Interviewer: The target is a bacterial BD-FAE-like domain-containing protein.

Target sequence: MSYDIKVEDVEYIRHAGAPLLARLYRPQGTGPFPIMVELHGGAWCRSDRLADKVIHEPLARSGVIVAAPDWRQPPVAPYPASFQDIHYAIRWLKARANDLGSRPDMVGSMGN

Starting minibinder: MSRLTPSLTIDTKKGYIESSSSKGKKRKIDGLSKEEIKEQMREMLESWIEEFGFDPELAKFLSNVADVFAMAIESSEDESPTLRFEMERDED

Here is the predicted structure of the unmutated complex.
Amino acid sequence: MSYDIKVEDVEYIRHAGAPLLARLYRPQGTGPFPIMVELHGGAWCRSDRLADKVIHEPLARSGVIVAAPDWRQPPVAPYPASFQDIHYAIRWLKARANDLGSRPDMVGSMGN
Amino acid sequence: MSRLTPSLTIDTKKGYIESSSSKGKKRKIDGLSKEEIKEQMREMLESWIEEFGFDPELAKFLSNVADVFAMAIESSEDESPTLRFEMERDED
Repeated sequence: MSYDIKVEDVEYIRHAGAPLLARLYRPQGTGPFPIMVELHGGAWCRSDRLADKVIHEPLARSGVIVAAPDWRQPPVAPYPASFQDIHYAIRWLKARANDLGSRPDMVGSMGN
Repeated sequence: MSRLTPSLTIDTKKGYIESSSSKGKKRKIDGLSKEEIKEQMREMLESWIEEFGFDPELAKFLSNVADVFAMAIESSEDESPTLRFEMERDED
């Protein structure tokens, strides 16, 4: 099964007036669709085109909501700001899972 | 006994694929072709779904995760990433 995809950027938290966004790759159709939180800040971030082509878009076309949040990193904010933002993003998505066409018990994360 | 959370790891640097299961399966992938690695992932998917994917929607989700890992391995001409997936629990 292959779904049409809509891609949108959403704000999930704001720090001192500076928003953090999550990019959502949303399959269009009858759900529920699980949510995959993609947590990479590693080597293949510099290959955003590859991640979109290989991971985000194909996964979303298969019926998974892909959420790629941004988070604070040094030097913007020291450890553990990144873990706090990631944890918050996951909880933010679980709280909105039903509204996004998912279920709170179908949220997972993927990273390296 | 501790609660198992569905997880799947591929680590190309250490040369293994591992899934969480009651049996603790870890499989070496050193020297395997991309097709052979995909076959190992299919076998692990069967074990994974048998233990964790009892809800049809959750089983479909775990199958999609395995497909993503297979696609990442197949398409990584420069380097294969180290990938780990896990379910996000509500209470822990």

All structures and effects on binding here are computed, with nothing measured in an assay.

What does Glu57Gln/Phe61Tyr/Arg84Ala do to the binder?

Designer: It is predicted to destabilize the complex. In the starting design, Glu57 and Phe61 on helix 2 lie against the target's Pro32 and its Pro34 and Met36, respectively, while Arg84 on strand 4 makes a backbone hydrogen bond to target Gly111. The variant has no reliable pose. Tyrosine's hydroxyl may suit that nonpolar patch poorly, but the changes can't be separated.

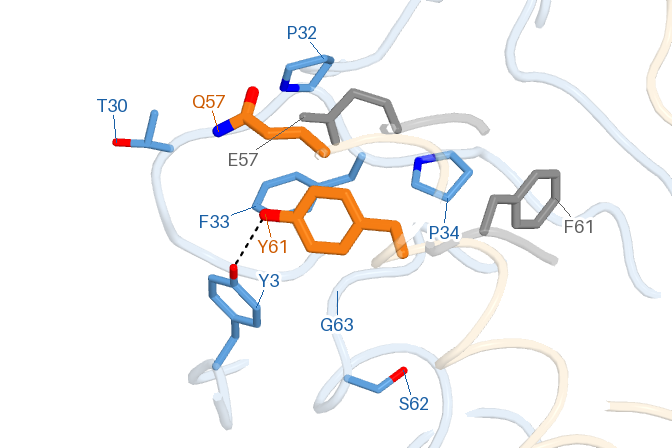
Phe61Tyr and Glu57Gln near target Pro32 and Pro34, with old side chains gray, new ones orange and target residues blue. Throughout, dashed lines are the polar contacts of just the one model drawn; the description keeps to bonds found in a majority of the models.

Interviewer: And Val65Trp/Arg84Gln/Met87Tyr?

Designer: This design is also predicted to destabilize the complex, and its placement is uncertain. Val65 originally rests on target Met36, and Met87 only grazes the target from Asp105 to Gly108. Tryptophan may be too bulky to replace valine there. The starting design remains the running best.

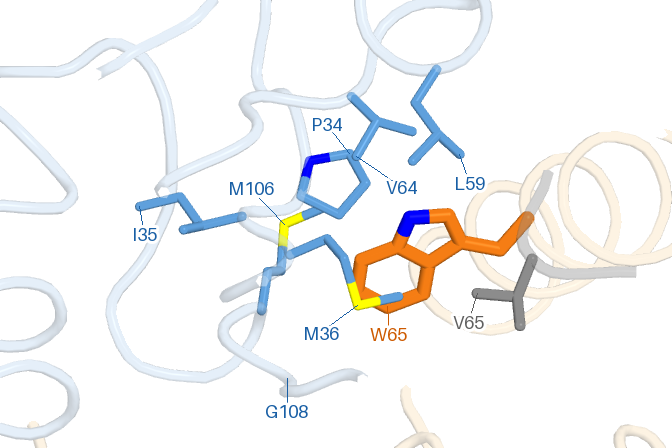
Val65Trp beside target Pro34, Met36 and Leu59.

Interviewer: How about Glu57Ile/Glu86Pro/Glu88Asp?

Designer: The prediction is a destabilized complex with no dependable pose. Binder Glu86 and Glu88 normally pair, backbone to backbone, with Ser109 and Val107 on a target strand. Proline lacks an amide hydrogen and fits strands badly, so it plausibly disrupts that pairing.

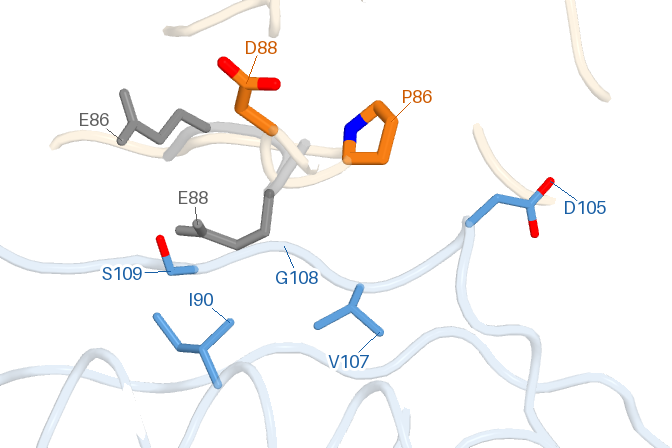
Glu88Asp and Glu86Pro, laid onto the earlier design's pose, near target Ile90, Val107 and Ser109.

Interviewer: What happens with Asn64Lys/Asp90Ser?

Designer: The pair is predicted to stabilize the complex and becomes the running best. Asn64 leaned on target Val64. The longer lysine keeps that contact, also lies against target Ser62, and hydrogen-bonds to its backbone. Binder Glu57 gains contact with target Met106.

There are losses too: Ser90 gives up the aspartate's salt bridge to target Lys94, and the binder packs less against target Met36, Pro58 and Ser109. Lysine's reach is a plausible source of the gain, though neither change appears alone.

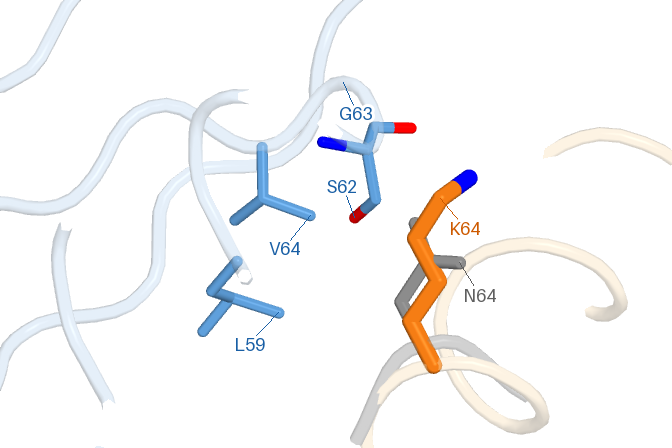
Asn64Lys with target Leu59, Ser62, Gly63 and Val64.

Interviewer: From there, what about Ala72Phe/Leu83Phe/Glu86Lys?

Designer: Together they are predicted to destabilize the complex. Phe72 only brushes target Ile55, where alanine had no lasting contact. Phe83 loses leucine's packing against target Met110, and binder Phe85 slips off target Gly108. Lys86 preserves the backbone bond to target Ser109. The new rings seem to add bulk without finding a fit.

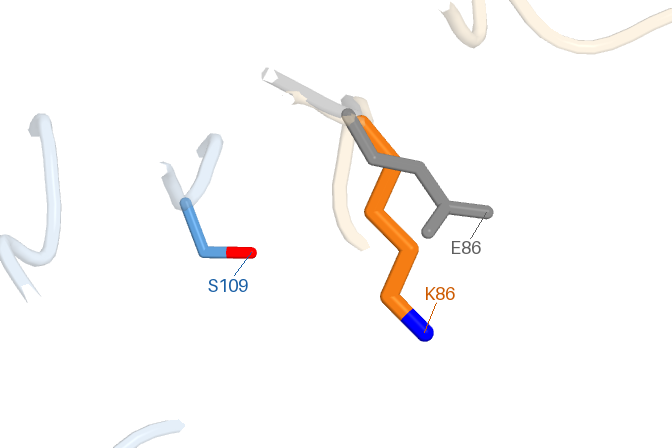
Glu86Lys next to target Ser109.

Interviewer: And Val65Lys/Pro81Arg?

Designer: These are predicted to destabilize the complex severely, leaving no trustworthy pose. In the running best, Val65 lightly touches the target's Met36 and Met110, while Pro81 sits in a loop without steady contact. Placing a charge by those methionines is probably costly, and losing proline might also loosen the loop.

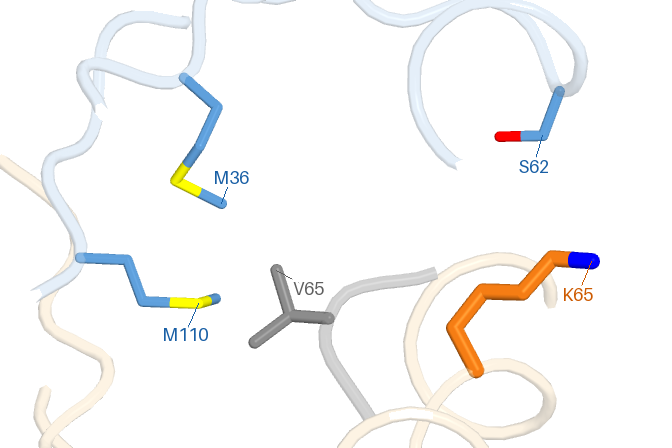
Val65Lys, laid onto the earlier design's pose, near target Met36 and Met110.

Interviewer: What does Glu57Ile/Ser75Ala/Glu88Asp give?

Designer: A complex predicted to be destabilized. Ile57 adds target Pro32 to the Met106 contact, while Ala75 loses serine's faint touch on target Val54. Asp88 forms a salt bridge with target Lys94, but gives up glutamate's hydrogen bond to target Ser109 and its packing on Val107 and Gly108. That trade may cost something, but the contacts don't settle which change is responsible.

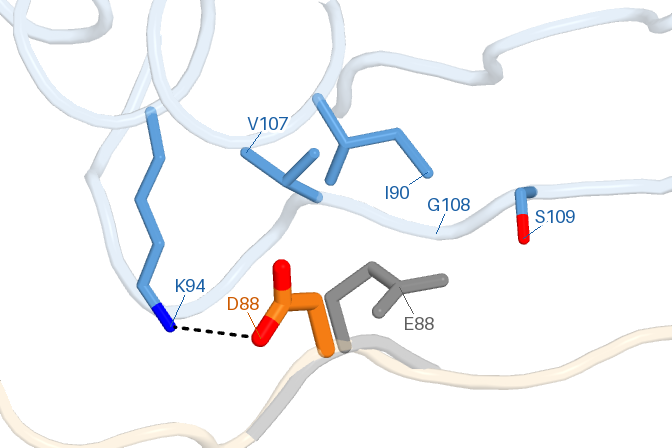
Glu88Asp among target Ile90, Lys94, Val107 and Ser109.

Interviewer: How does Glu57Lys/Ser75Asn fare?

Designer: It is predicted to destabilize the complex sharply, and no pose is convincing. Glu57 lay against target Met106, with target Arg103 nearby, so reversing its charge could introduce repulsion. Ser75 hardly met the target, although its replacement may still contribute.

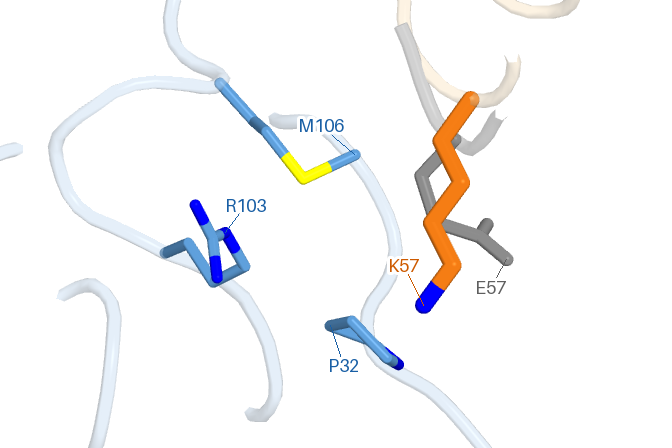
Glu57Lys near target Pro32, Arg103 and Met106.

Interviewer: What about Val68Ala/Ser90Gly?

Designer: Destabilization is predicted here. Val68, on helix 2, spans the target's Leu59 and Met110, whereas alanine reaches only Met110. Gly90 skims target Lys94 just as serine did, and binder Phe61 gains target Met106. The lost hydrophobic contact with Leu59 is a likely cost, though glycine also makes its loop more flexible.

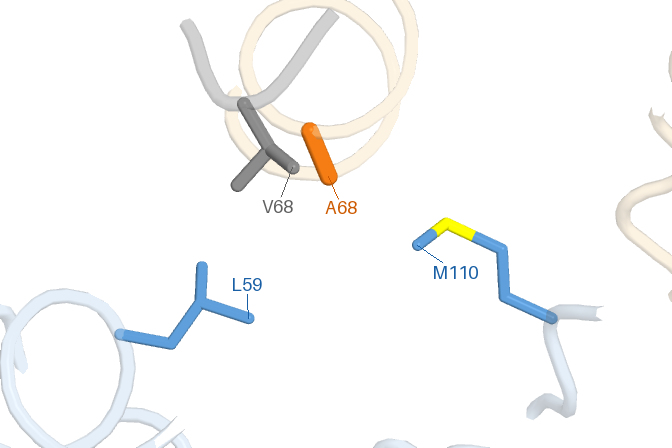
Val68Ala with target Leu59 and Met110.

Interviewer: And Arg84His/Phe85Lys/Glu86Arg, along strand 4?

Designer: That set is predicted to destabilize the complex greatly, with no reliable placement. Positions 84 and 86 bond to the target through their backbones, while Phe85 between them covers target Met36, Gly108 and Met110. Replacing that ring with a charged chain is the likeliest problem, since it puts lysine on a hydrophobic surface.

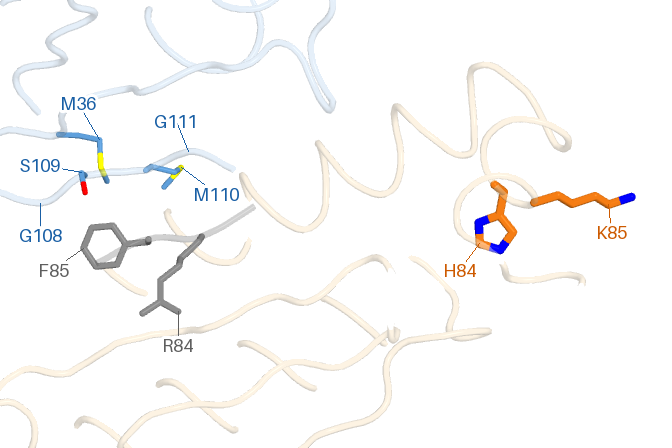
Phe85Lys and Arg84His, laid onto the earlier design's pose, by target Met36, Gly108, Met110 and Gly111.

Interviewer: What is the effect of Lys64Arg/Leu83Gly/Arg89His?

Designer: A large destabilization is predicted, and the pose is unresolved. Lys64 had engaged target Ser62 and Val64, Leu83 rested on target Met110, and Arg89 just grazed target Lys94. Glycine removes a packing side chain and tends to weaken strands, so this needn't mean that arginine is unsuitable at 64.

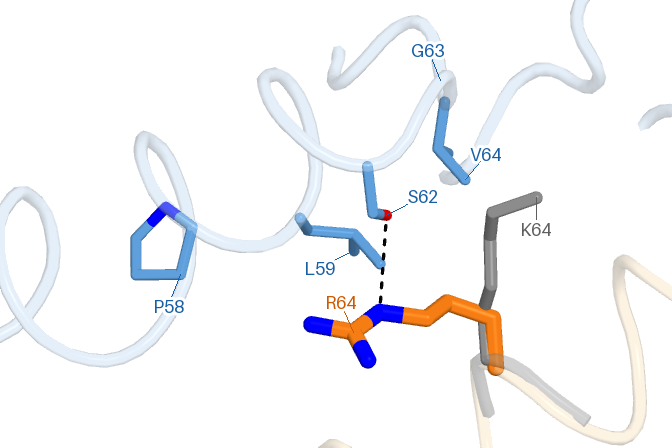
Lys64Arg near target Pro58, Ser62 and Val64.

Interviewer: And Val65Ile/Arg89Gln?

Designer: They are predicted to destabilize the complex. Isoleucine settles onto target Met36, which valine touched only lightly, and Gln89 stays as marginal to target Lys94 as arginine was. Those contacts don't explain the decline.

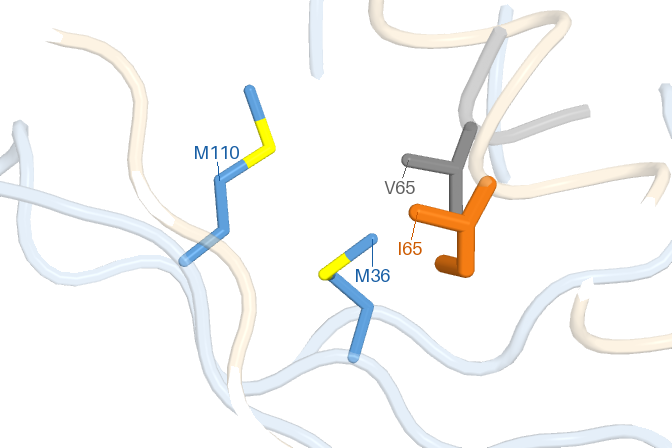
Val65Ile beside target Met36 and Met110.

Interviewer: What comes of Ser19Leu/Thr82Arg/Glu88Asp?

Designer: This design is predicted to stabilize the complex substantially, and it becomes the running best. Asp88 loses glutamate's hydrogen bond to target Ser109, but makes salt bridges with the target's Arg91 and Lys94 while keeping its backbone pairing with Val107. Binder Arg89 now bonds to the backbone of target Asp105, and the backbone of Ser90 to target Lys94. Val65 regains target Met36, though Val68 leaves target Met110 and Met87 leaves target Met106.

Interviewer: Is the aspartate responsible?

Designer: That can't be isolated. It also appeared in designs that fared worse, and the bridge to Arg91 shows up only in this combination. Position 19, on strand 2, has no steady target contact before or after, and position 82 only skims target Gly111 and Asn112. They may act through the binder's fold.

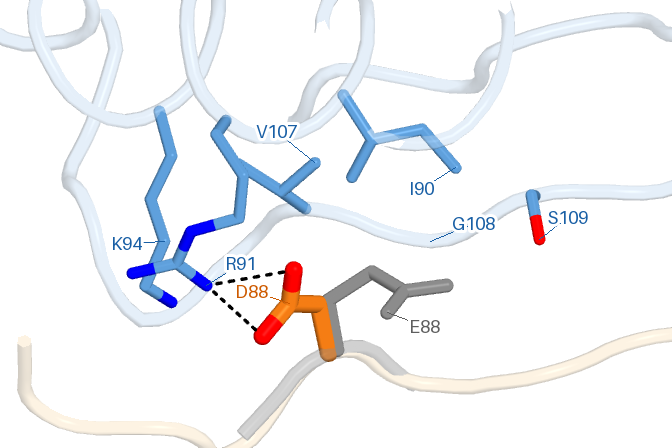
Glu88Asp with target Ile90, Arg91, Lys94 and Val107.

Interviewer: On that background, what does Glu57Ile/Arg84Thr/Glu86Val do?

Designer: It is predicted to destabilize the complex. Ile57 extends from target Pro32 to Pro34 and Met106, and Thr84 and Val86 retain the backbone bonds to target Gly111 and Ser109. The binder gains packing on target Val54 and Met110, while Val65 loses target Met36. Broader contact doesn't translate into a better prediction, and the reason is unclear.

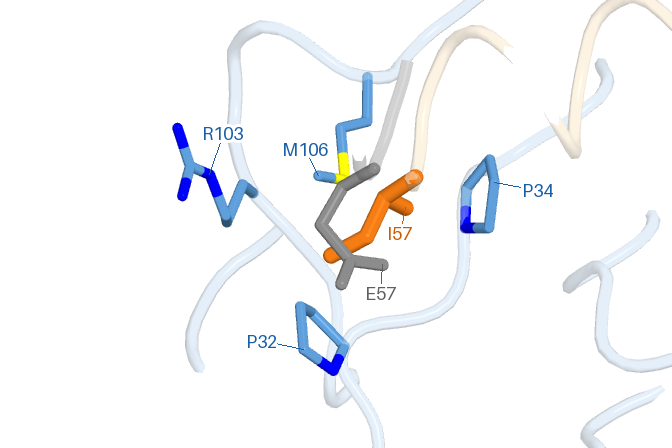
Glu57Ile near target Pro32, Pro34 and Met106.

Interviewer: How about Phe61Trp/Phe85Tyr?

Designer: The complex is predicted to be strongly destabilized, with no credible pose. Both phenylalanines press on the target's Met36 and Gly108, and Phe61 also reaches target Pro34 and Val64. Each replacement is larger and adds a polar group, which this shared nonpolar patch may not accommodate.

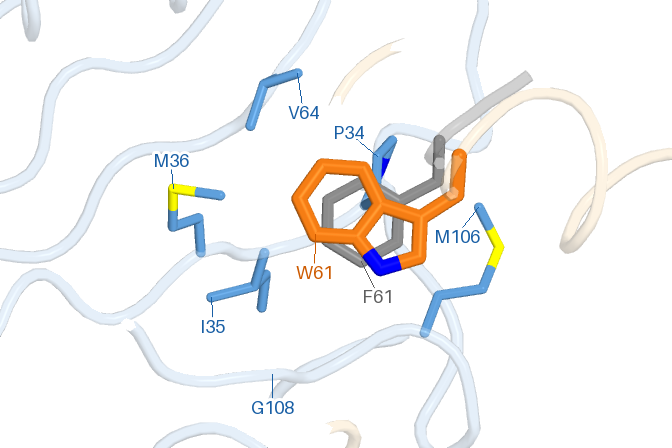
Phe61Trp among target Pro34, Met36, Val64 and Gly108.

Interviewer: And Ala72Lys/Arg84Thr/Glu86Val?

Designer: These changes are predicted to destabilize the complex. Ala72 scarcely touched target Val54, whereas lysine forms a salt bridge with target Glu38 and lies along Ile55 and Met110. The strand's backbone bonds persist, and binder Val68 and Phe85 gain packing. The contacts don't account for the result. Arg84Thr/Glu86Val has now featured in both declines where it appears, so the original charged pair may matter.

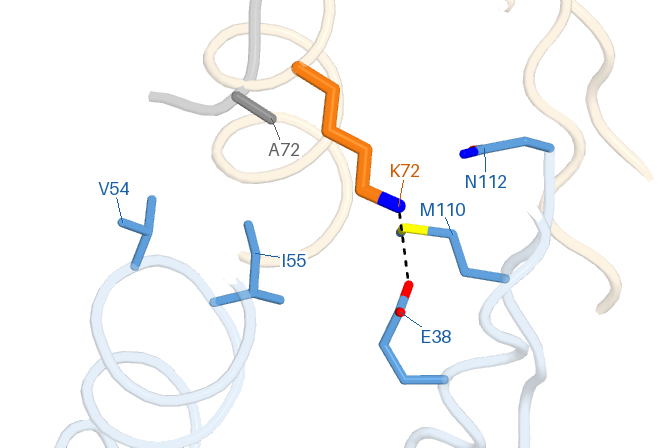
Ala72Lys with target Glu38, Ile55 and Met110.

Interviewer: What about Phe69Trp/Ser80Thr?

Designer: The pair is predicted to destabilize the complex markedly, and its position on the target is uncertain. Phe69 on helix 2 sat against target Met110, while Ser80, in a loop, only brushed target Ala43 and Trp44. Crowding by tryptophan seems the likelier cause, though threonine can't be excluded.

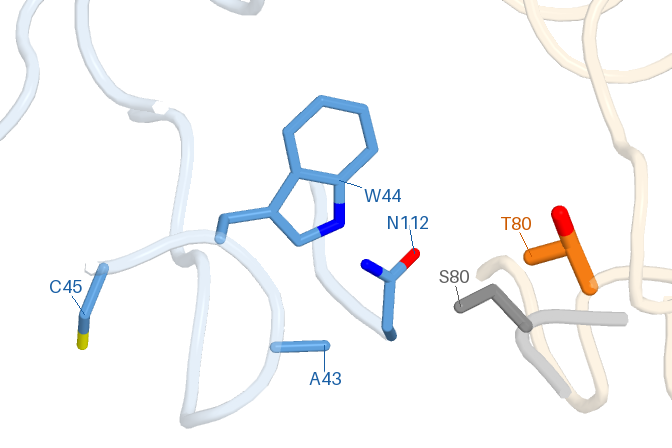
Ser80Thr near target Ala43, Trp44 and Asn112.

Interviewer: Which design is best overall?

Designer: The one carrying Ser19Leu/Asn64Lys/Thr82Arg/Glu88Asp/Asp90Ser. It is predicted to stabilize the complex greatly relative to the start, with a confidently modelled interface.

Final sequence: MSRLTPSLTIDTKKGYIELSSSKGKKRKIDGLSKEEIKEQMREMLESWIEEFGFDPELAKFLSKVADVFAMAIESSEDESPRLRFEMDRSED

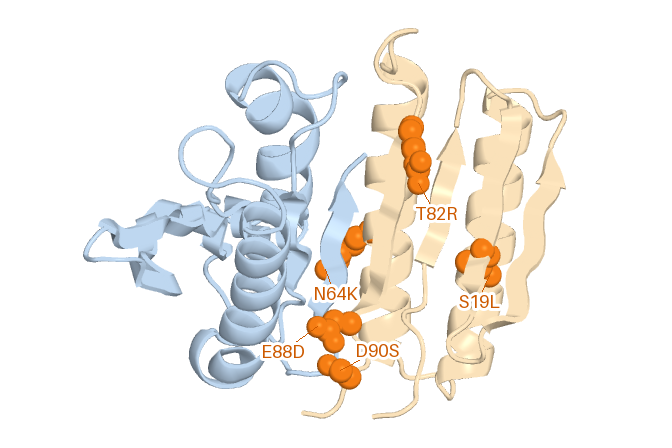
The final complex, with the target pale blue, the binder pale orange and side chains that differ from the start as orange spheres.

Interviewer: So what does this target want from a binder?

Designer: The predictions favor a binder strand that pairs with the target's own, using the backbones of positions 84, 86 and 88 against target Gly111, Ser109 and Val107. Beside it they favor a closely fitted hydrophobic face: phenylalanine at 61 and 85 over target Met36 and Gly108, phenylalanine at 69 on target Met110, and valine at 65 and 68 against target Met36 and Leu59.

Polar groups belong around the edge. In the best design, binder Asp55 meets target Arg103, Lys64 reaches the backbone of target Ser62, and Asp88, supported by Ser90, engages target Arg91 and Lys94. Glutamate at 57 is worth keeping, since every design replacing it fares worse.

The predictions argue against larger rings or charges in the hydrophobic face, trimming Val68, and proline or glycine in the pairing strand. Because the changes all come in groups, these preferences are inferences, and an added contact alone is no assurance of a more stable predicted complex.